Student: What is the target, and where does the binder sit on it?

Tutor: It is the molecular chaperone Tir from Chlamydiia, possibly just one domain of it. The site combines a helical stretch with neighboring strands and loops.

Student: Here is the target sequence: MIPLAQFCKQLSLDLGLEEPLKEETPGVFNLAVEEDMIIKISTVGEGVSFYAFLCECPKENVELFLTDIMDANLYGYITRNAVLGLSEDGNQLTLSHTIDYNIDYKTFNELLQDFYNVAIFWREQTLNNLNVNRQ

And here is the starting design, a 93-residue minibinder: SRTLELMIAAARGYAEIMATLERKDALLRIVREVNPDRVDEVRRELDANGGDDPRVAHRVHGRFMAEEFEAAGSDDPIVSRLLEFLMSDDALN

Here is the predicted structure of the unmutated complex.
């Protein structure tokens, strides 16, 4: 089982946080990152899961948008094994990545950085599509 | 529309199944939301085949959604494109 509290303590030092990350509930930490994104870091089995709300889904052409995110999941070189999904009410785009095996801190940190980069990329792509035509 | 509700359930279900180790329970929540009359049927299939196995969960989810799209009369080409993803073994990567 990953020692997630120890990893989050080390992560807090590496990121230079004024206060260490706090365990919100057993096995759950919330990391606030730039651009108002919060990454939820949770224990899952022997490993860890990352989760983030990215943005609202488009209000138009939703069907095409849904096929686009599923195509990204299938041809997933840009998702780096993370999975694009939706909130329970279907209105918000989400990203998740579950690693169901034990990893060391170096690997944890690398996977978290990858997750953040993917999350920012997909949020920007989705928001840019909403702003493509203001005319 | 019923077609859009099913597309949302398909995209949500895929992500939830991939995000958890308790895949049978995740899929049954989707089934209950989409067609509660089929919960017992799908539960029996998952129990018989090991529904926490990602290949089993993905295959049952894809087949369930395909059947629900068909029952709704959803023959739009965009639905066929989504179903190609849901029915593909490559989606487990």
């Amino acid at each position: 089982m990953i020692p997630l509290a120890q990893f989050c303590k080390q992560l807090s030092l590496d990121l230079g946080l004024e206060e260490p990350l706090k365990e919100e509930t057993p096995g759950v930490f919330n990391l606030a990152v730039e651009e108002d994104m919060i990454i939820k870091i949770s224990t899952v089995g022997e490993g860890v899961s990352f989760y983030a709300f990215l943005c609202e889904c488009p209000k138009e052409n939703v069907e095409l948008f849904l096929t686009d995110i599923m195509d990204a999941n299938l041809y997933g070189y840009i998702t780096r094994n993370a999975v694009l999904g939706l909130s329970e009410d279907g209105n918000q785009l989400t990203l998740s990545h579950t690693i169901d095996y034990n990893i060391d801190y170096k690997t944890f940190n690398e996977l978290l950085q990858d997750f953040y980069n993917v999350a920012i990329f997909w949020r920007e792509q989705t928001l840019n599509n909403l702003n493509v035509n203001r005319q | 529309s019923r077609t859009l509700e099913l597309m949302i359930a398909a995209a949500r279900g895929y992500a939830e199944i991939m995000a958890t180790l308790e895949r049978k329970d995740a899929l049954l929540r989707i089934v209950r939301e989409v067609n509660p009359d089929r919960v017992d049927e799908v539960r029996r299939e998952l129990d018989a085949n090991g529904g926490d196995d990602p290949r089993v969960a993905h295959r049952v989810h894809g087949r369930f959604m395909a059947e629900e799209f068909e029952a709704a009369g959803s023959d739009d080409p965009i639905v066929s494109r989504l179903l190609e993803f849901l029915m593909s073994d490559d989606a487990l990567n």

How do they meet?

Tutor: Binder helices 1 and 5 face target L66, M70 and L74 on the helical side and V83 and L86 on a strand, with acidic E63, D71, E88 and D100 nearby. All structures and binding changes here are computed by a model, not measured.

Student: What does L to N at position 21, in a binder loop, do?

Tutor: The predicted effect is negative. L21 rests against target V44 and D100, whereas asparagine only grazes them and G45. The polar amide probably loses useful nonpolar packing, so the starting design remains the current lead.

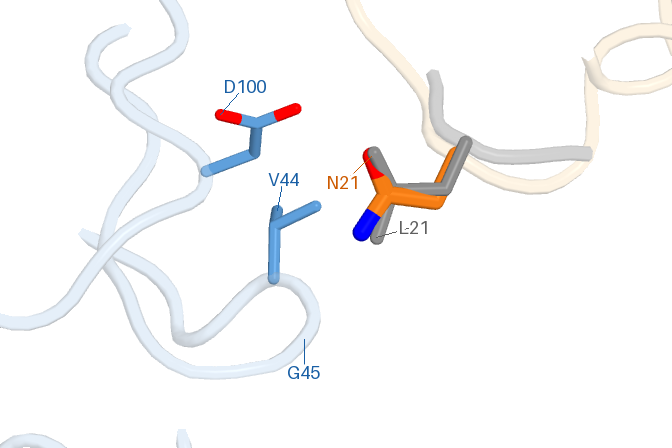
L to N at position 21 near target V44, G45 and D100, with the old side chain gray, the new one orange and target residues blue. Dashes in these pictures mark polar contacts in a single prediction; the discussion ignores those that don't recur across predictions.

Student: And A to I at position 11, in helix 1?

Tutor: That is computed to be favorable, and it becomes the current lead. Alanine touches target M70 and L86, and isoleucine extends this to L66 and G85. It appears to fill a hydrophobic gap between the target's helix and strand.

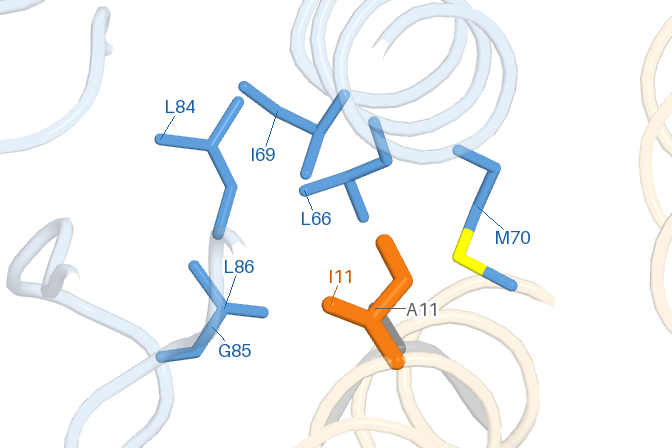
A to I at position 11, with target L66, M70, G85 and L86.

Student: What about I to W at position 11?

Tutor: This mutant is a far poorer predicted binder. The model cannot place it reliably, so there are no new contacts to interpret. The bulky indole ring may simply exceed the space that isoleucine occupies.

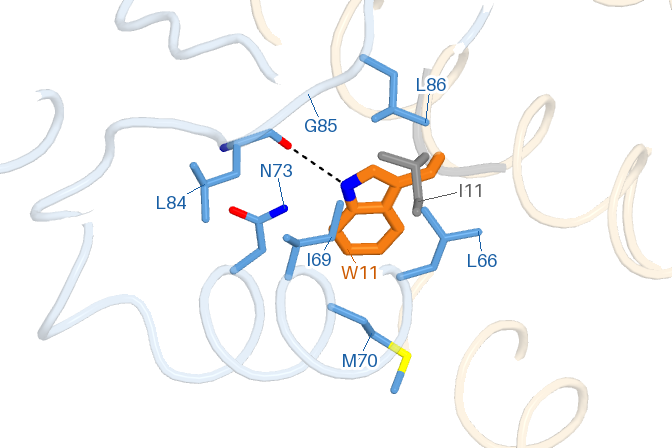
I to W at position 11, with target L66, M70 and L86.

Student: How does D to M at position 90, in a loop, fare?

Tutor: It is predicted to be neutral. Aspartate and methionine both just brush target L74, so the added hydrophobic surface seems to find little to cover. The current lead keeps D90.

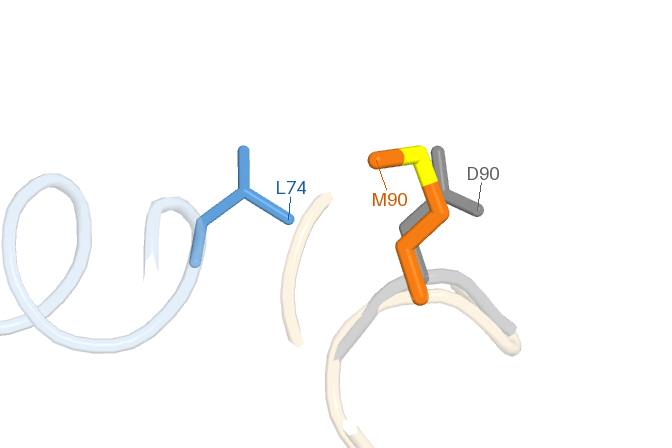
D to M at position 90, with target L74.

Student: Suppose we combine A to L at position 19 with F to I at position 85, in helices 1 and 5.

Tutor: Predicted binding is about the same, and neither edit is kept. L19 adds packing against target S96 and retains the backbone hydrogen bond to T98. Position 85 still meets target M70 and L74 but trades N73 for D71. The edits could each be harmless, or could offset one another.

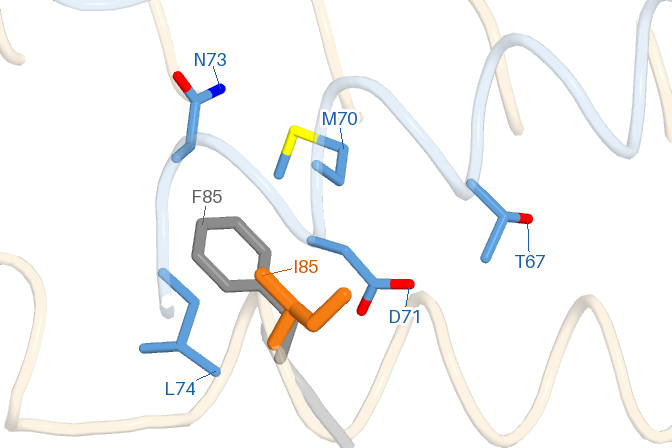
F to I at position 85, with target M70, D71, N73 and L74.

Student: What happens with I to E at position 11?

Tutor: We get a poorer predicted binder, so I11 stays. Glutamate lies against target I69, M70 and L86 but loses L66 and G85. Burying a charge among nonpolar side chains is probably costly.

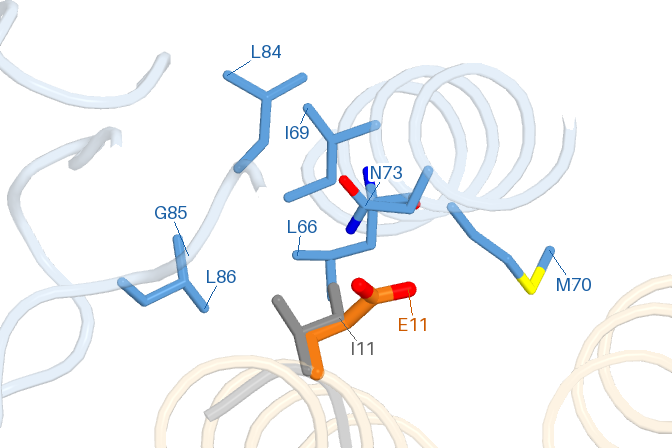
I to E at position 11, with target L66, I69, M70 and L86.

Student: And Y to E at position 14, in helix 1?

Tutor: The edit is predicted to be deleterious and is dropped. Tyrosine lies against target M70, N73 and V83, while glutamate makes no lasting contact. A charged group likely prefers water to this partly hydrophobic surface.

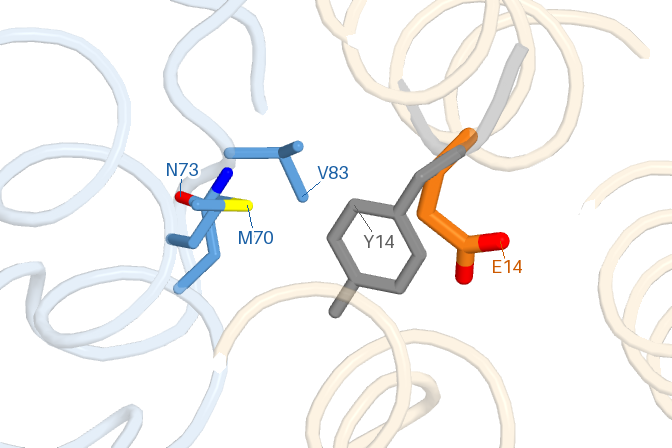
Y to E at position 14, with target M70, N73 and V83.

Student: What does D to N at position 90 do?

Tutor: Its predicted effect is negligible, leaving the current lead unchanged. Asparagine skims target L74 just as aspartate does. With the methionine result, this suggests that the charge here matters little.

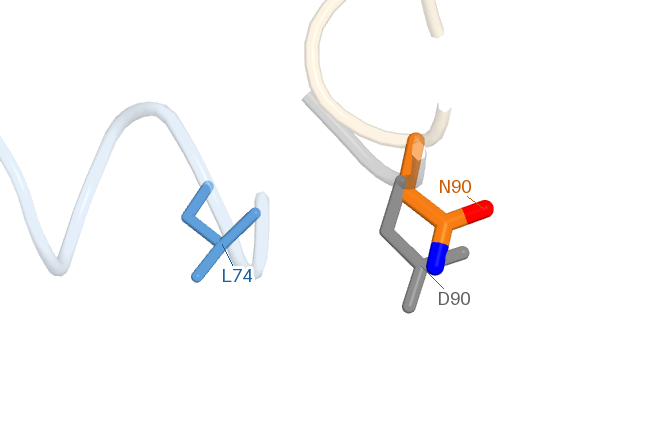
D to N at position 90, with target L74.

Student: How about Y to L at position 14?

Tutor: That is computed to be neutral, and Y14 stays. Leucine gives up target M70 but holds N73 and V83. Elsewhere, binder M7 reaches M70 and binder R23 forms a salt bridge with target D100, while some other contacts fade. Nonpolar bulk apparently serves here without an aromatic ring.

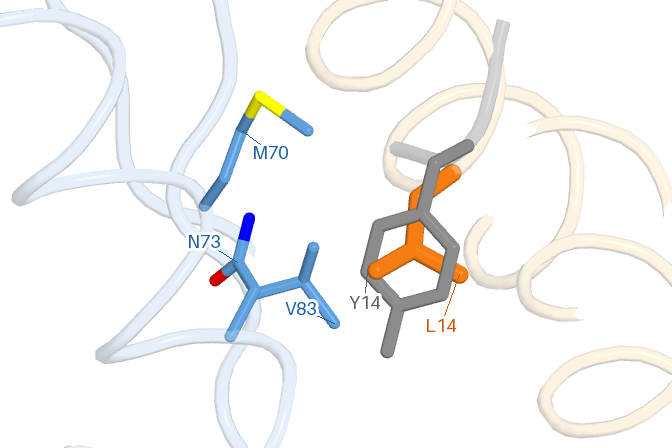
Y to L at position 14, with target M70, N73 and V83.

Student: What if M to Y at position 7 comes with Y to N at position 14, both in helix 1?

Tutor: The pair is computed to be unfavorable and is discarded. Position 7 keeps target E63 and exchanges L66 for M70. N14 loses M70 and hardly reaches N73 and V83. That echoes glutamate's lost packing, but the blame cannot be assigned to either edit alone.

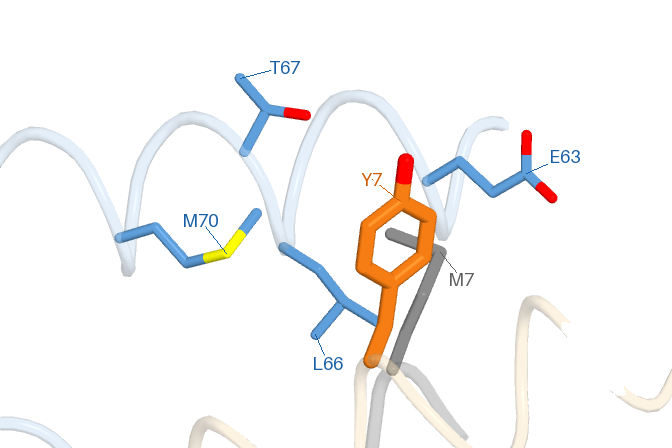
M to Y at position 7, with target E63, L66, T67 and M70.

Student: What about L to F at position 82, in helix 5?

Tutor: This mutant is expected to be a stronger binder and becomes the current lead. Both residues sit against target M70, and aromatic rings often pair well with methionine. The surroundings also shift: binder M7 gains target T67 and M70, while binder F85 loses M70. The benefit may come from the ring or from this repacking.

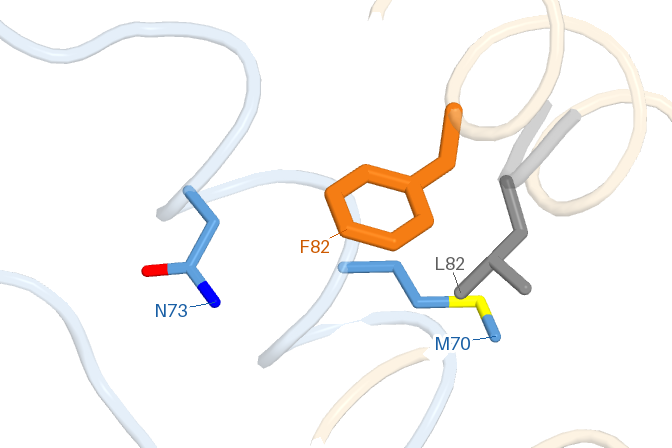
L to F at position 82, with target M70 and N73 and the old binder laid onto the new pose.

Student: And I to A at position 8, in helix 1?

Tutor: It is predicted to be neutral, so I8 stays. Isoleucine contacts target L86 and G90, whereas alanine only skims L66 and L86. The lost packing seems to contribute little overall.

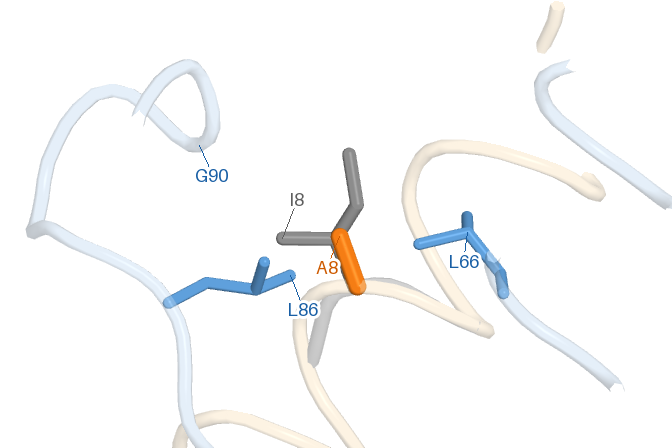
I to A at position 8, with target L66, L86 and G90.

Student: What comes of I to S at position 8 together with I to A at position 78, in helix 5?

Tutor: The predicted effect is positive, and both edits enter the current lead. S8 only grazes target L66, L86 and G90, while A78 keeps isoleucine's contact with T67. Binder E33 also no longer sits near the like-charged target E88. Smaller side chains might let the helices settle better, but neither edit can be credited alone.

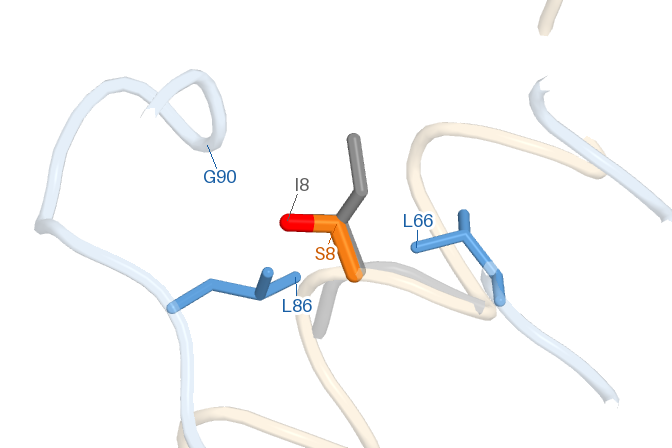
I to S at position 8, with target L66, L86 and G90.

Student: How does F to S at position 85 fare?

Tutor: Predicted binding hardly changes, and F85 is retained. In the current lead its ring leans only on target L74, which serine scarcely reaches. That contact appears dispensable.

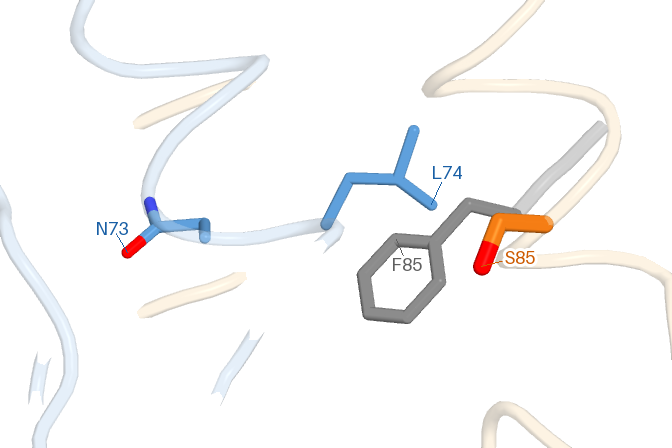
F to S at position 85, with target N73 and L74.

Student: And S to V at position 8?

Tutor: It is expected to be a weaker binder, so S8 stays. Valine presses on target L86 more than serine does, but binder M7 loses target T67 and M70, and binder A78 loses T67, although other helix 5 residues gain contacts. Valine may shift the helices unhelpfully. Size alone is an incomplete explanation, since isoleucine and alanine are about equal in the earlier background.

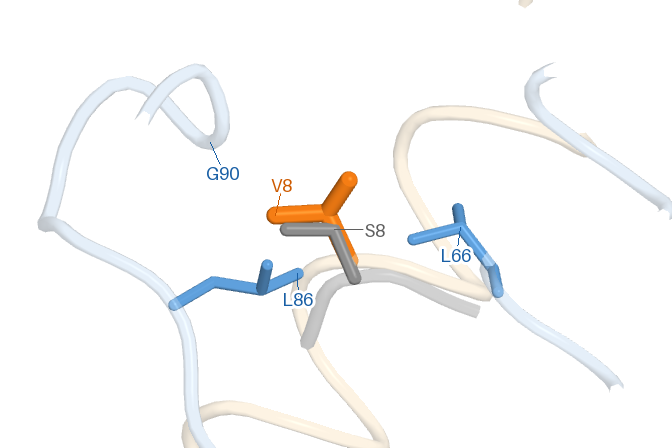
S to V at position 8, with target L66, L86 and G90.

Student: What does M to A at position 18, in helix 1, do?

Tutor: The edit is computed to be neutral and is not kept. Methionine rests on target V83, while alanine makes only glancing contact with V83 and T98. A long side chain seems optional here.

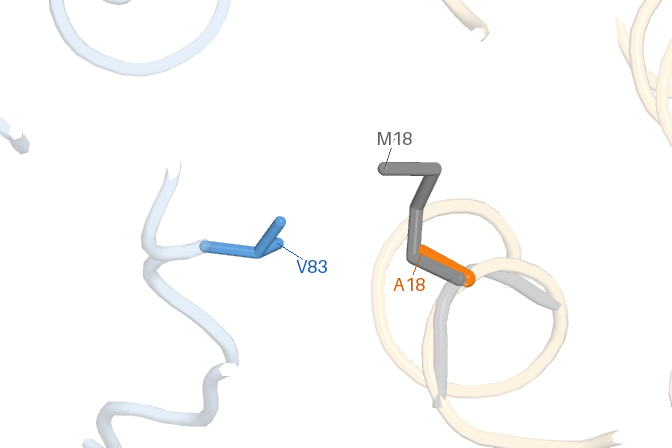
M to A at position 18, with target V83.

Student: What about I to A at position 11 with A to I at position 78?

Tutor: The combination is predicted to be strongly deleterious, and the current lead stands. I11 nestles against target L66, I69, M70, G85 and L86, whereas alanine loses L66 and only brushes the rest. Position 78 still meets target T67, but binder R81 loses its salt bridge to target D71. The earlier single edit from alanine to isoleucine suggests that position 11 contributes, though position 78 may too.

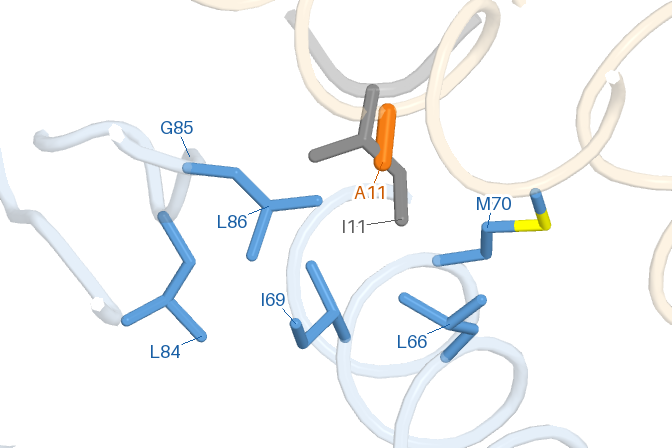
I to A at position 11, with target L66, I69, M70, G85 and L86.

Student: Which design is best overall?

Tutor: The current lead, carrying S8, I11, A78 and F82, is a far better predicted binder than the start, with a confidently modelled interface. Its sequence is: SRTLELMSAAIRGYAEIMATLERKDALLRIVREVNPDRVDEVRRELDANGGDDPRVAHRVHGRFMAEEFEAAGSDDPAVSRFLEFLMSDDALN

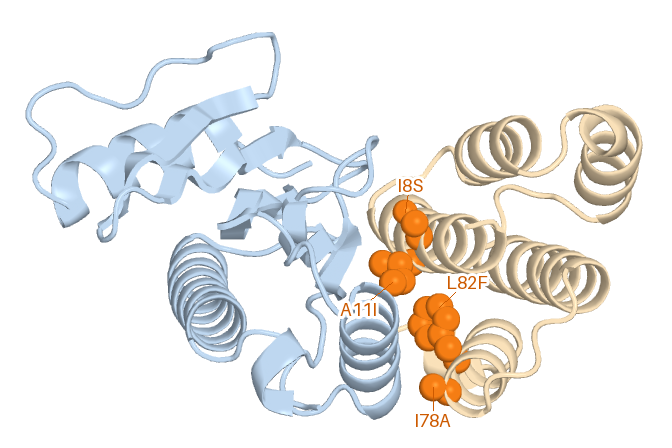
The final complex, with the target pale blue, the binder pale orange and side chains that differ from the start as orange spheres.

Student: So what does this target want from a binder?

Tutor: The predictions favor a well-fitted hydrophobic core around target L66, I69, M70 and L86. Binder position 11 does best with isoleucine among the residues tried, and position 82 prefers phenylalanine to leucine against M70. Position 14 accepts tyrosine or leucine against target N73 and V83, and position 21 prefers leucine to asparagine. Small residues at positions 8 and 78 are favored as a pair, while positions 18, 85 and 90 tolerate the changes tried. The predictions argue against tryptophan or alanine at position 11, glutamate at 11 or 14, and valine in place of serine at 8.